Designing a nanobody against a Bacteroidota copper chaperone

The target was a copper chaperone from Bacteroidota, possibly a single domain of it: MDALPQKTVLIFKTNIKHHDDVSVVTPLLNQTHGIHQWNVATDDVDKVLRIETFQLQADEIINLINSAGYHCEEFLY

The starting binder was a nanobody (VHH) of 115 residues: EVQLVESGGGLVQTGDSLRLSCAASGSTFSFLIQAWFRQAPGKQRELVARVFSDDFTDYADFAKVRFTISRDTAKQTVYLQMSSLRPEDTAVYYCAVRVGGRDYWGQGTQVTVSS

The predicted pose of the binder on its target:
Amino acid sequence: MDALPQKTVLIFKTNIKHHDDVSVVTPLLNQTHGIHQWNVATDDVDKVLRIETFQLQADEIINLINSAGYHCEEFLY
Amino acid sequence: EVQLVESGGGLVQTGDSLRLSCAASGSTFSFLIQAWFRQAPGKQRELVARVFSDDFTDYADFAKVRFTISRDTAKQTVYLQMSSLRPEDTAVYYCAVRVGGRDYWGQGTQVTVSS
């Protein structure tokens, strides 16, 4: 019997602040295999990015967001 | 400033249910995250469950089947319904919220599950 994949939730502090910033990261996140769903709380002071994934690790998300020119740091809660 | 008041803890037997409550005092708040953590003696504090402002919920593996987080926004209260309790669930349970970029913690409520 195969193990069921476990969905994990990763959250990050970012500087994805404005609509234009969200517009930049949206296609990158939507095109990334392994991201099931995502959300950026731009009205939060830390601009918290939430990633729902079955297989991606935090540093893969950090590298992706950094490559788009934004700060991204794992937020442990 | 947010103050959190936890209630509903106590001594119960294996198989029992408990409902923990955490009421936020003061003005109406729009929380980004509301969460429950627990800490057993000699162990690190661990997430039990959390709910985000968009109603997305997330559970630790041990909690997925037996525990449910919910909230009543009008009362500014978050709940943890715990069922089929086991001795290993014995811990201090802490309420936590994130709002305005700051984290606020309750004092904790003791849950003790005897055989």

Residues are numbered sequentially along each chain, without an antibody numbering scheme. All structures and outcomes here were computed, so they are predictions of binding and not measurements.

The site covered a face of the target's β-sheet and the loops beside it. On the strands, the target offered nonpolar V9, I11 and V48 alongside charged R50 and E52. The binder's CDR2 lay here, with F52, F56 and D58 packed against the sheet and D54 forming a salt bridge with target R50. Nearby were the target's acidic loop, from D43 to D46, and its C-terminal tail, ending in Y77. Binder R98 reached both, while binder I33, A35, F37 and D103 surrounded that last tyrosine. Both chains had an R50 and a position 52, so the two need to be kept apart.

Round 1. The mutation was F56V in CDR2, where the phenylalanine had rested on target V9, R50 and E52. The change was computed to be favorable, and the variant became the best design so far. Valine kept the contacts with target R50 and E52 but gave up V9, which binder F52 and R50 now reached instead. Binder R98 also gained a salt bridge with target D44. The smaller side chain may have let its neighbors settle closer to the sheet.

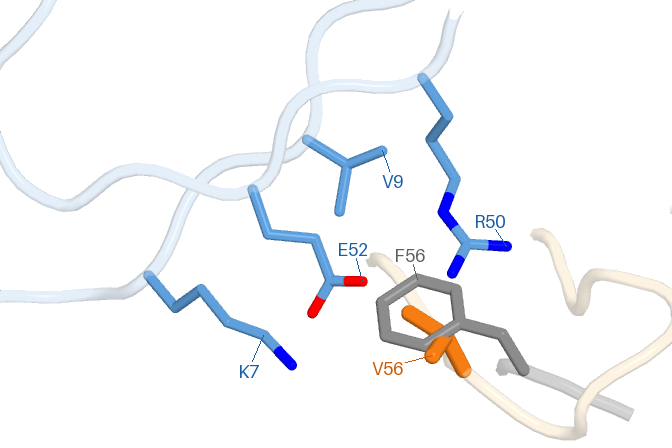
F56V near target K7, V9, R50 and E52, with the old side chain in gray, the new one in orange and target residues in blue. Throughout, dashed lines are the polar contacts of just the one model drawn; the text counts only contacts that most of the models share.

Round 2. F52W in CDR2 was combined with G100D in CDR3. F52 had packed against target V9, I11 and R50, while G100 only grazed target V45. The variant was a poorer predicted binder and was set aside. Tryptophan kept target I11 and R50 but traded V9 for V48, and binder R50 lost its hydrogen bond to the V9 backbone. D100 found no lasting partner. Either the larger ring or an added negative charge near the acidic loop could have been responsible.

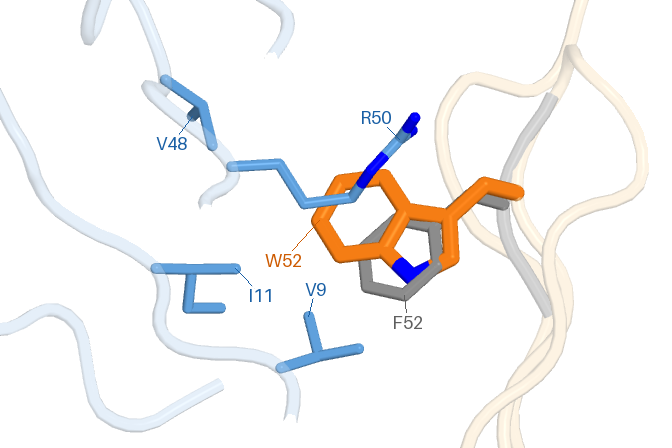
F52W among target V9, I11, V48 and R50.

Round 3. Two CDR2 mutations, V56I and D58N, came together. V56 had leaned on target R50 and E52, and D58 on target V9. The pair ranked worse, so the round 1 design stayed in place. Both new side chains touched the same residues as before, leaving the contacts with no explanation to offer.

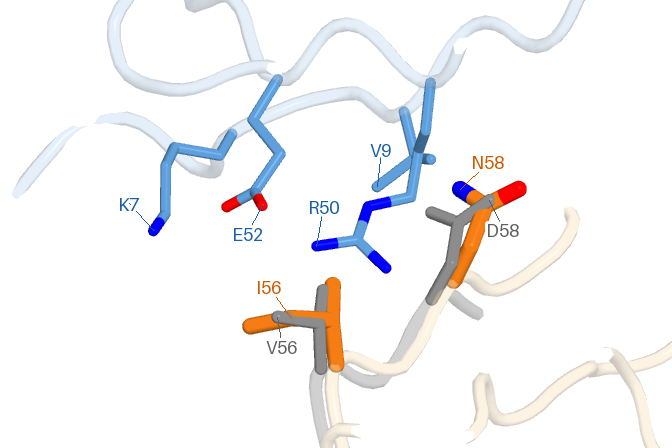
V56I and D58N beside target K7, V9, R50 and E52.

Round 4. F29S in CDR1 was paired with G100Q in CDR3. F29 had no consistent contact with the target, and G100 just brushed target V45. This gave a better predicted binder, and both mutations were kept. S29 remained off the interface, Q100 lightly touched target D44 and V45, and binder G101 gained a backbone hydrogen bond to D44. A neutral polar residue may have suited the edge of the acidic loop, although its effect could not be separated from that of F29S.

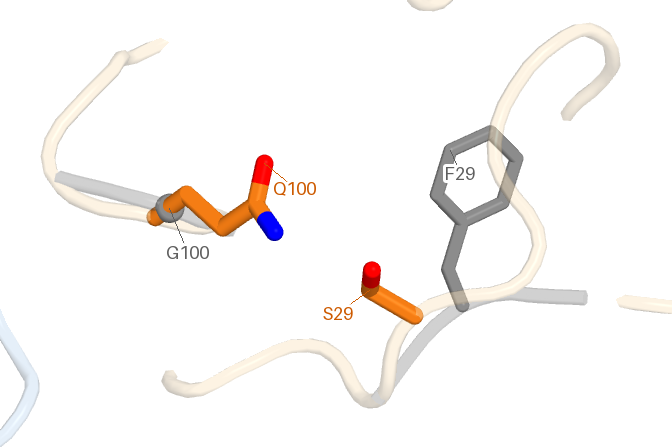
G100Q and F29S, with no target residue near enough to be drawn.

Round 5. The mutations were V56F and R98Y. V56 had packed on target R50 and E52. R98, in CDR3, had formed salt bridges with target D44 and D46, packed against F75 and Y77, and shared a backbone hydrogen bond with Y77. The combination was computed to be unfavorable and was dropped. Y98 still lay against the aromatic tail and hydrogen bonded to D46, but it could not form salt bridges. F56 regained target V9 as binder F52 lost it, and binder L32 and A35 lost their contacts with target A41 and Y77, respectively. Removing the positive charge was a plausible cost, but so was undoing round 1.

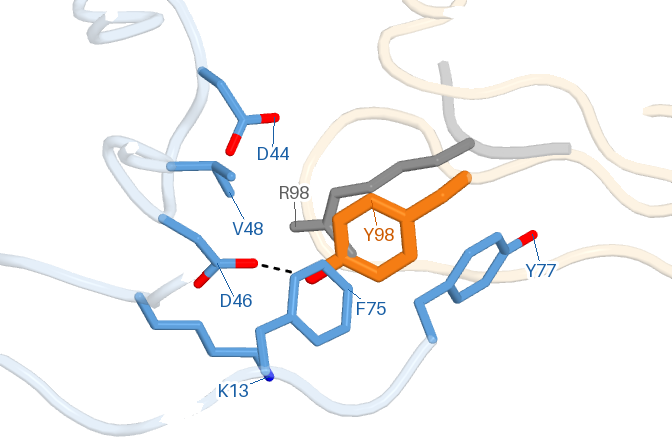
R98Y among target K13, D44, D46, V48, F75 and Y77.

Round 6. I33F in CDR1 accompanied T57L in CDR2. I33 had packed against target Y77, whereas T57 scarcely reached target V9. The variant ranked better and became the best design so far. F33 stayed on Y77, which gained packing from binder W105 and a hydrogen bond from binder D103 while losing binder A35. Binder R50 picked up target I11, and binder L32 let go of target A41 and D44. L57 remained marginal. A more aromatic pocket for the tyrosine was a reasonable explanation, though neither mutation was tested alone.

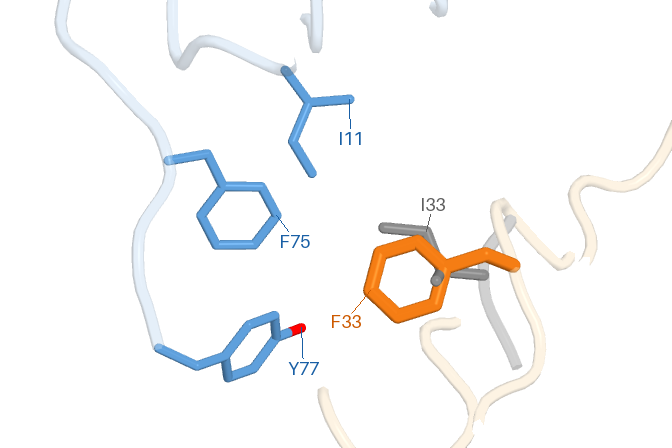
I33F next to target I11, F75 and Y77.

Round 7. F52D was tried by itself, replacing the ring that covered target V9, I11 and R50. It ranked far worse and was not kept. The variant could not be placed on the target with confidence, so there were no new contacts to read. An aspartate might in principle pair with target R50, but it probably could not replace the broad cover that the ring gave V9 and I11.

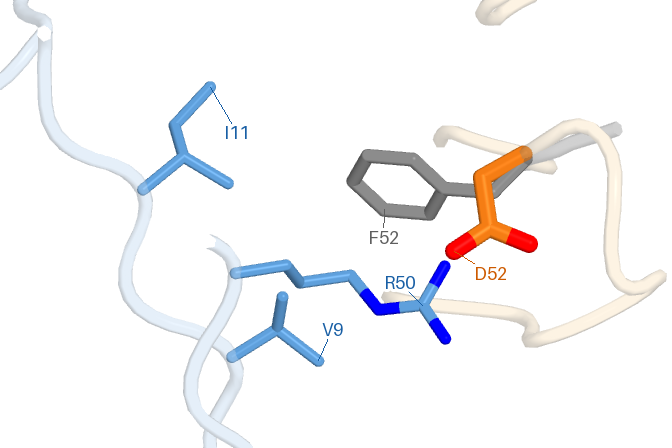
F52D, with the variant laid onto the earlier pose, beside target V9, I11 and R50.

Round 8. F52L replaced the same ring, again over target V9, I11 and R50. The result was a much poorer predicted binder, and the round 6 design stood. No reliable binding mode emerged. Since leucine is also nonpolar, hydrophobicity alone seemed insufficient here. The size and flat face of phenylalanine probably mattered, as a ring can lie against both aliphatic side chains and an arginine.

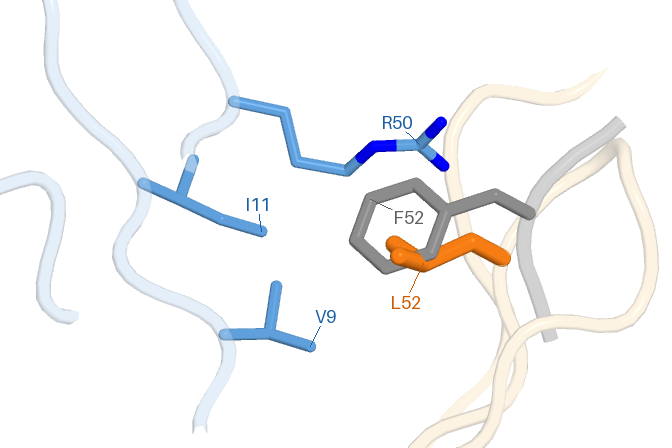
F52L, with the variant superposed on the earlier pose, near target V9, I11 and R50.

Round 9. F52W was combined with R98I. F52 had sat on the sheet at target V9, I11 and R50, while R98 had salt bridges to target D44 and D46 and packed on F75. The pair was computed to be strongly unfavorable and was discarded. Its position on the target was uncertain. Tryptophan had still allowed a defined pose in round 2, which hinted that losing the arginine added to the damage, although the two variants also differed elsewhere.

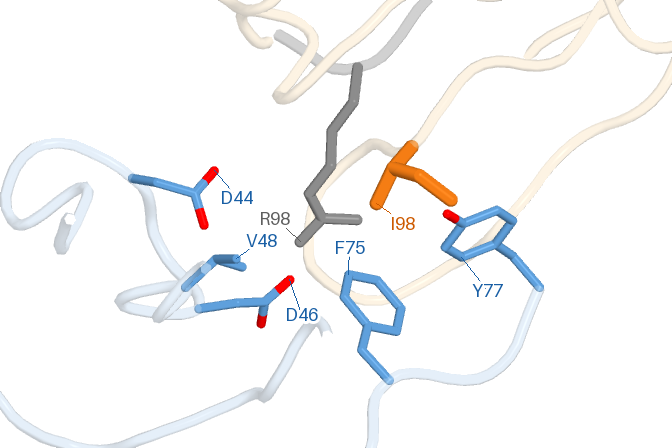
R98I with target D44, D46, V48, F75 and Y77.

Round 10. The mutations were F52Q and Q100H. F52 had covered target V9, I11 and R50, and Q100 had skimmed target D43, D44 and V45. The variant ranked much worse, leaving the best design so far unchanged. It had no trustworthy pose. Given rounds 7 and 8, loss of the ring could have accounted for this, so little was learned about histidine at position 100.

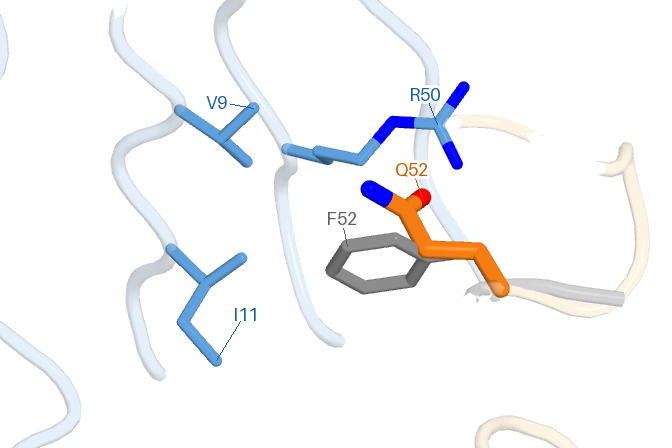
F52Q, with the variant overlaid on the earlier pose, facing target V9, I11 and R50.

Round 11. D103I changed a CDR3 aspartate that had both packed against target Y77 and hydrogen bonded to it. The mutation was computed to be favorable and was carried forward. Isoleucine kept the packing without the hydrogen bond. Elsewhere, binder R50 and K64 gained hydrogen bonds to the backbone of target L76 and K7, respectively. There were costs too: binder R50 left target I11, binder R98 and G101 lost their bonds to target D44, and R98 came close to the like charge of target K13. A nonpolar neighbor for the tyrosine ring, and less negative charge near the target's C-terminus, may have outweighed these.

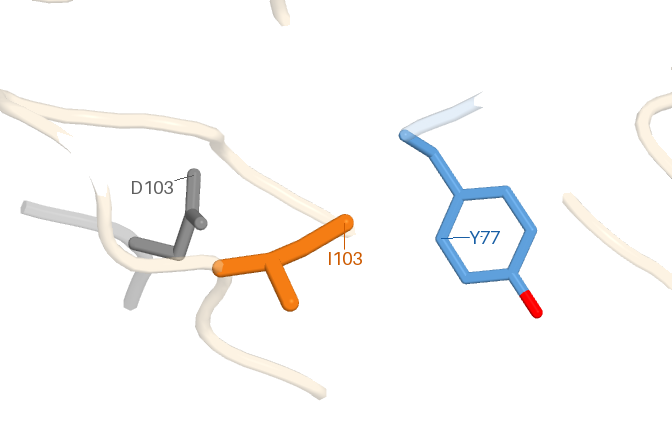
D103I against target Y77.

Round 12. L57G and D58Y altered adjacent CDR2 positions. L57 had grazed target K7 and V9, and D58 had packed on V9. Together they made a far poorer predicted binder, and neither was retained. G57 barely reached V9, while Y58 packed on target T8 and V9. Binder K64 lost its hydrogen bonds to target Q6 and the K7 backbone. The bulky tyrosine may have displaced this edge of the interface, or the glycine may have loosened the binder's strand.

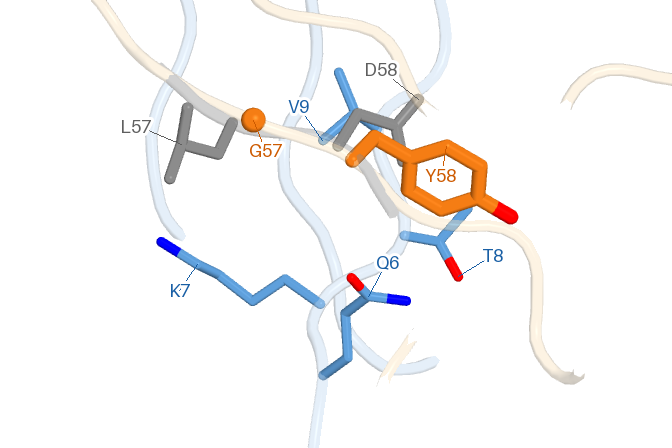
D58Y and L57G alongside target Q6, K7, T8 and V9.

Round 13. R50H in CDR2 came with G101D in CDR3. Binder R50 had hydrogen bonded to the backbone of target L76, and G101 had lightly touched target V45 and D46. The variant ranked far worse, so the round 11 design remained. The nanobody moved to a different pose, with H50 hydrogen bonding to target N15 and the G69 backbone and packing on Y70, and with D101 just touching target V24. Histidine may have been too short for the original bond, and aspartate may have been repelled by the acidic loop.

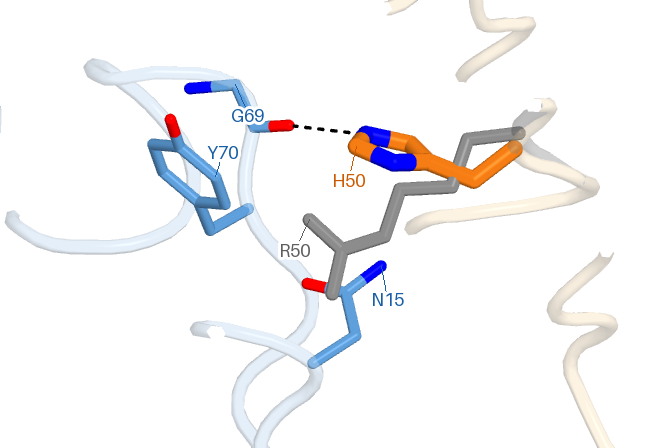
R50H, with the old binder laid onto the new pose, near target N15, G69 and Y70.

Round 14. L32E in CDR1 was joined by F52N. L32 had packed on target V48, and F52 on target V9, I11 and R50. These mutations were computed to be highly unfavorable and were left behind. No dependable pose was found. Both put polar groups against the nonpolar part of the sheet, but losing F52 could have been enough by itself.

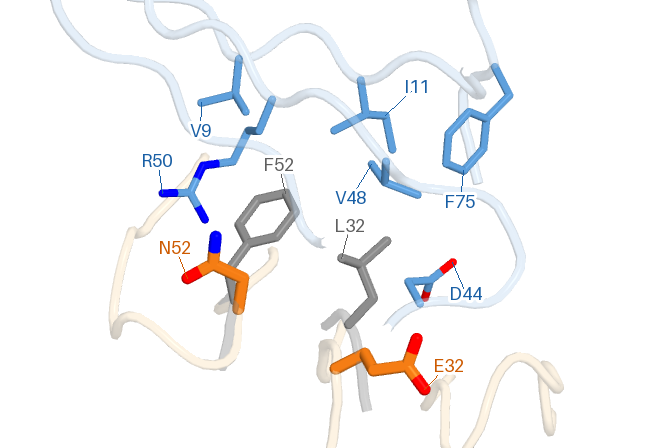
F52N and L32E, with the variant laid onto the earlier pose, among target V9, I11, D44, V48, R50 and F75.

Round 15. The mutations were R50F and G101T. Binder R50 had bonded to the target L76 backbone, while G101 had sat at the fringe of target V45 and D46. The variant was a much poorer predicted binder and was not adopted. Its placement was unresolved. Phenylalanine cannot donate the arginine's hydrogen bond, and threonine may have restricted a turn that relied on glycine. As in round 13, the two positions changed together, so their shares were unknown.

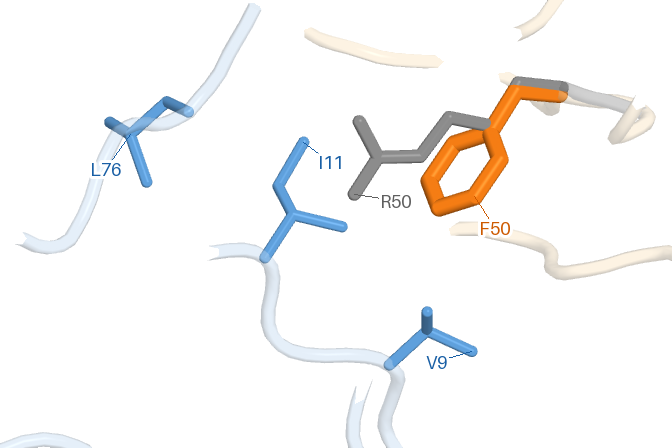
R50F, with the variant superposed on the earlier pose, near target V9, I11 and L76.

Round 16. F52L was paired with I103L. F52 had packed against target V9, I11 and R50, and I103 against target Y77. The pair ranked far worse and was rejected. Again no convincing pose appeared. F52L alone had done the same in round 8, so this said little about leucine at position 103.

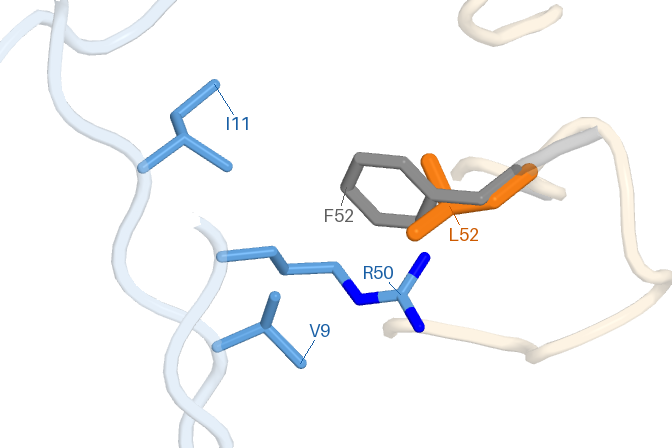
F52L, with the variant overlaid on the earlier pose, beside target V9, I11 and R50.

The best design overall was that of round 11, carrying F29S, I33F, F56V, T57L, G100Q and D103I. It was a far better predicted binder than the start, and its interface was modelled with confidence. Its sequence was: EVQLVESGGGLVQTGDSLRLSCAASGSTSSFLFQAWFRQAPGKQRELVARVFSDDVLDYADFAKVRFTISRDTAKQTVYLQMSSLRPEDTAVYYCAVRVQGRIYWGQGTQVTVSS

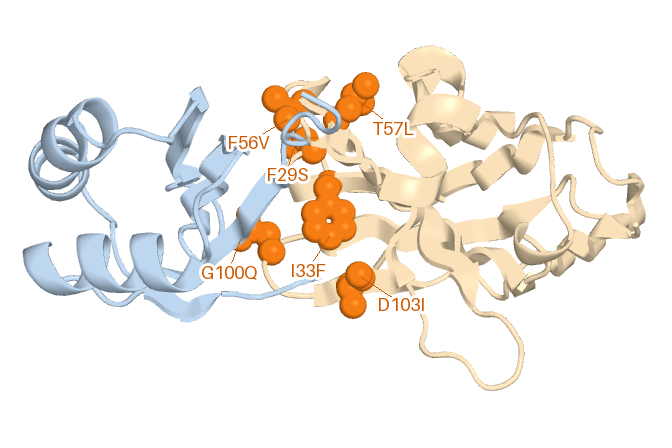
The whole final complex, with the target in pale blue, the binder in pale orange and the side chains that differ from the start as orange spheres.

On the target's sheet, the predictions favored phenylalanine at binder position 52, covering target V9, I11 and R50. Every variant that replaced it ranked worse, and the single substitutions with aspartate and leucine ranked far worse. Beside it, valine was preferred to phenylalanine at binder position 56. Binder L32 packed on target V48, D54 paired with target R50, and D58 rested on target V9, while framework K64 held target Q6 and K7.

At the tail, the predictions favored an aromatic and nonpolar enclosure for target Y77, made of binder F33, F37, I103 and W105, with isoleucine preferred to aspartate at 103. They also favored keeping binder R50, which bonded to the target L76 backbone, and binder R98, which linked target D46 to F75 and Y77, although neither arginine was changed alone. Neutral binder Q100 lay along the acidic loop and, in the final model, hydrogen bonded to the backbone of target D43 and V45.

The clearest thing to avoid was removing the ring at binder position 52. On the weaker evidence of paired mutations, the predictions also went against replacing either arginine, adding negative charge at binder positions 32, 100 or 101, and combining glycine at 57 with a bulky residue at 58.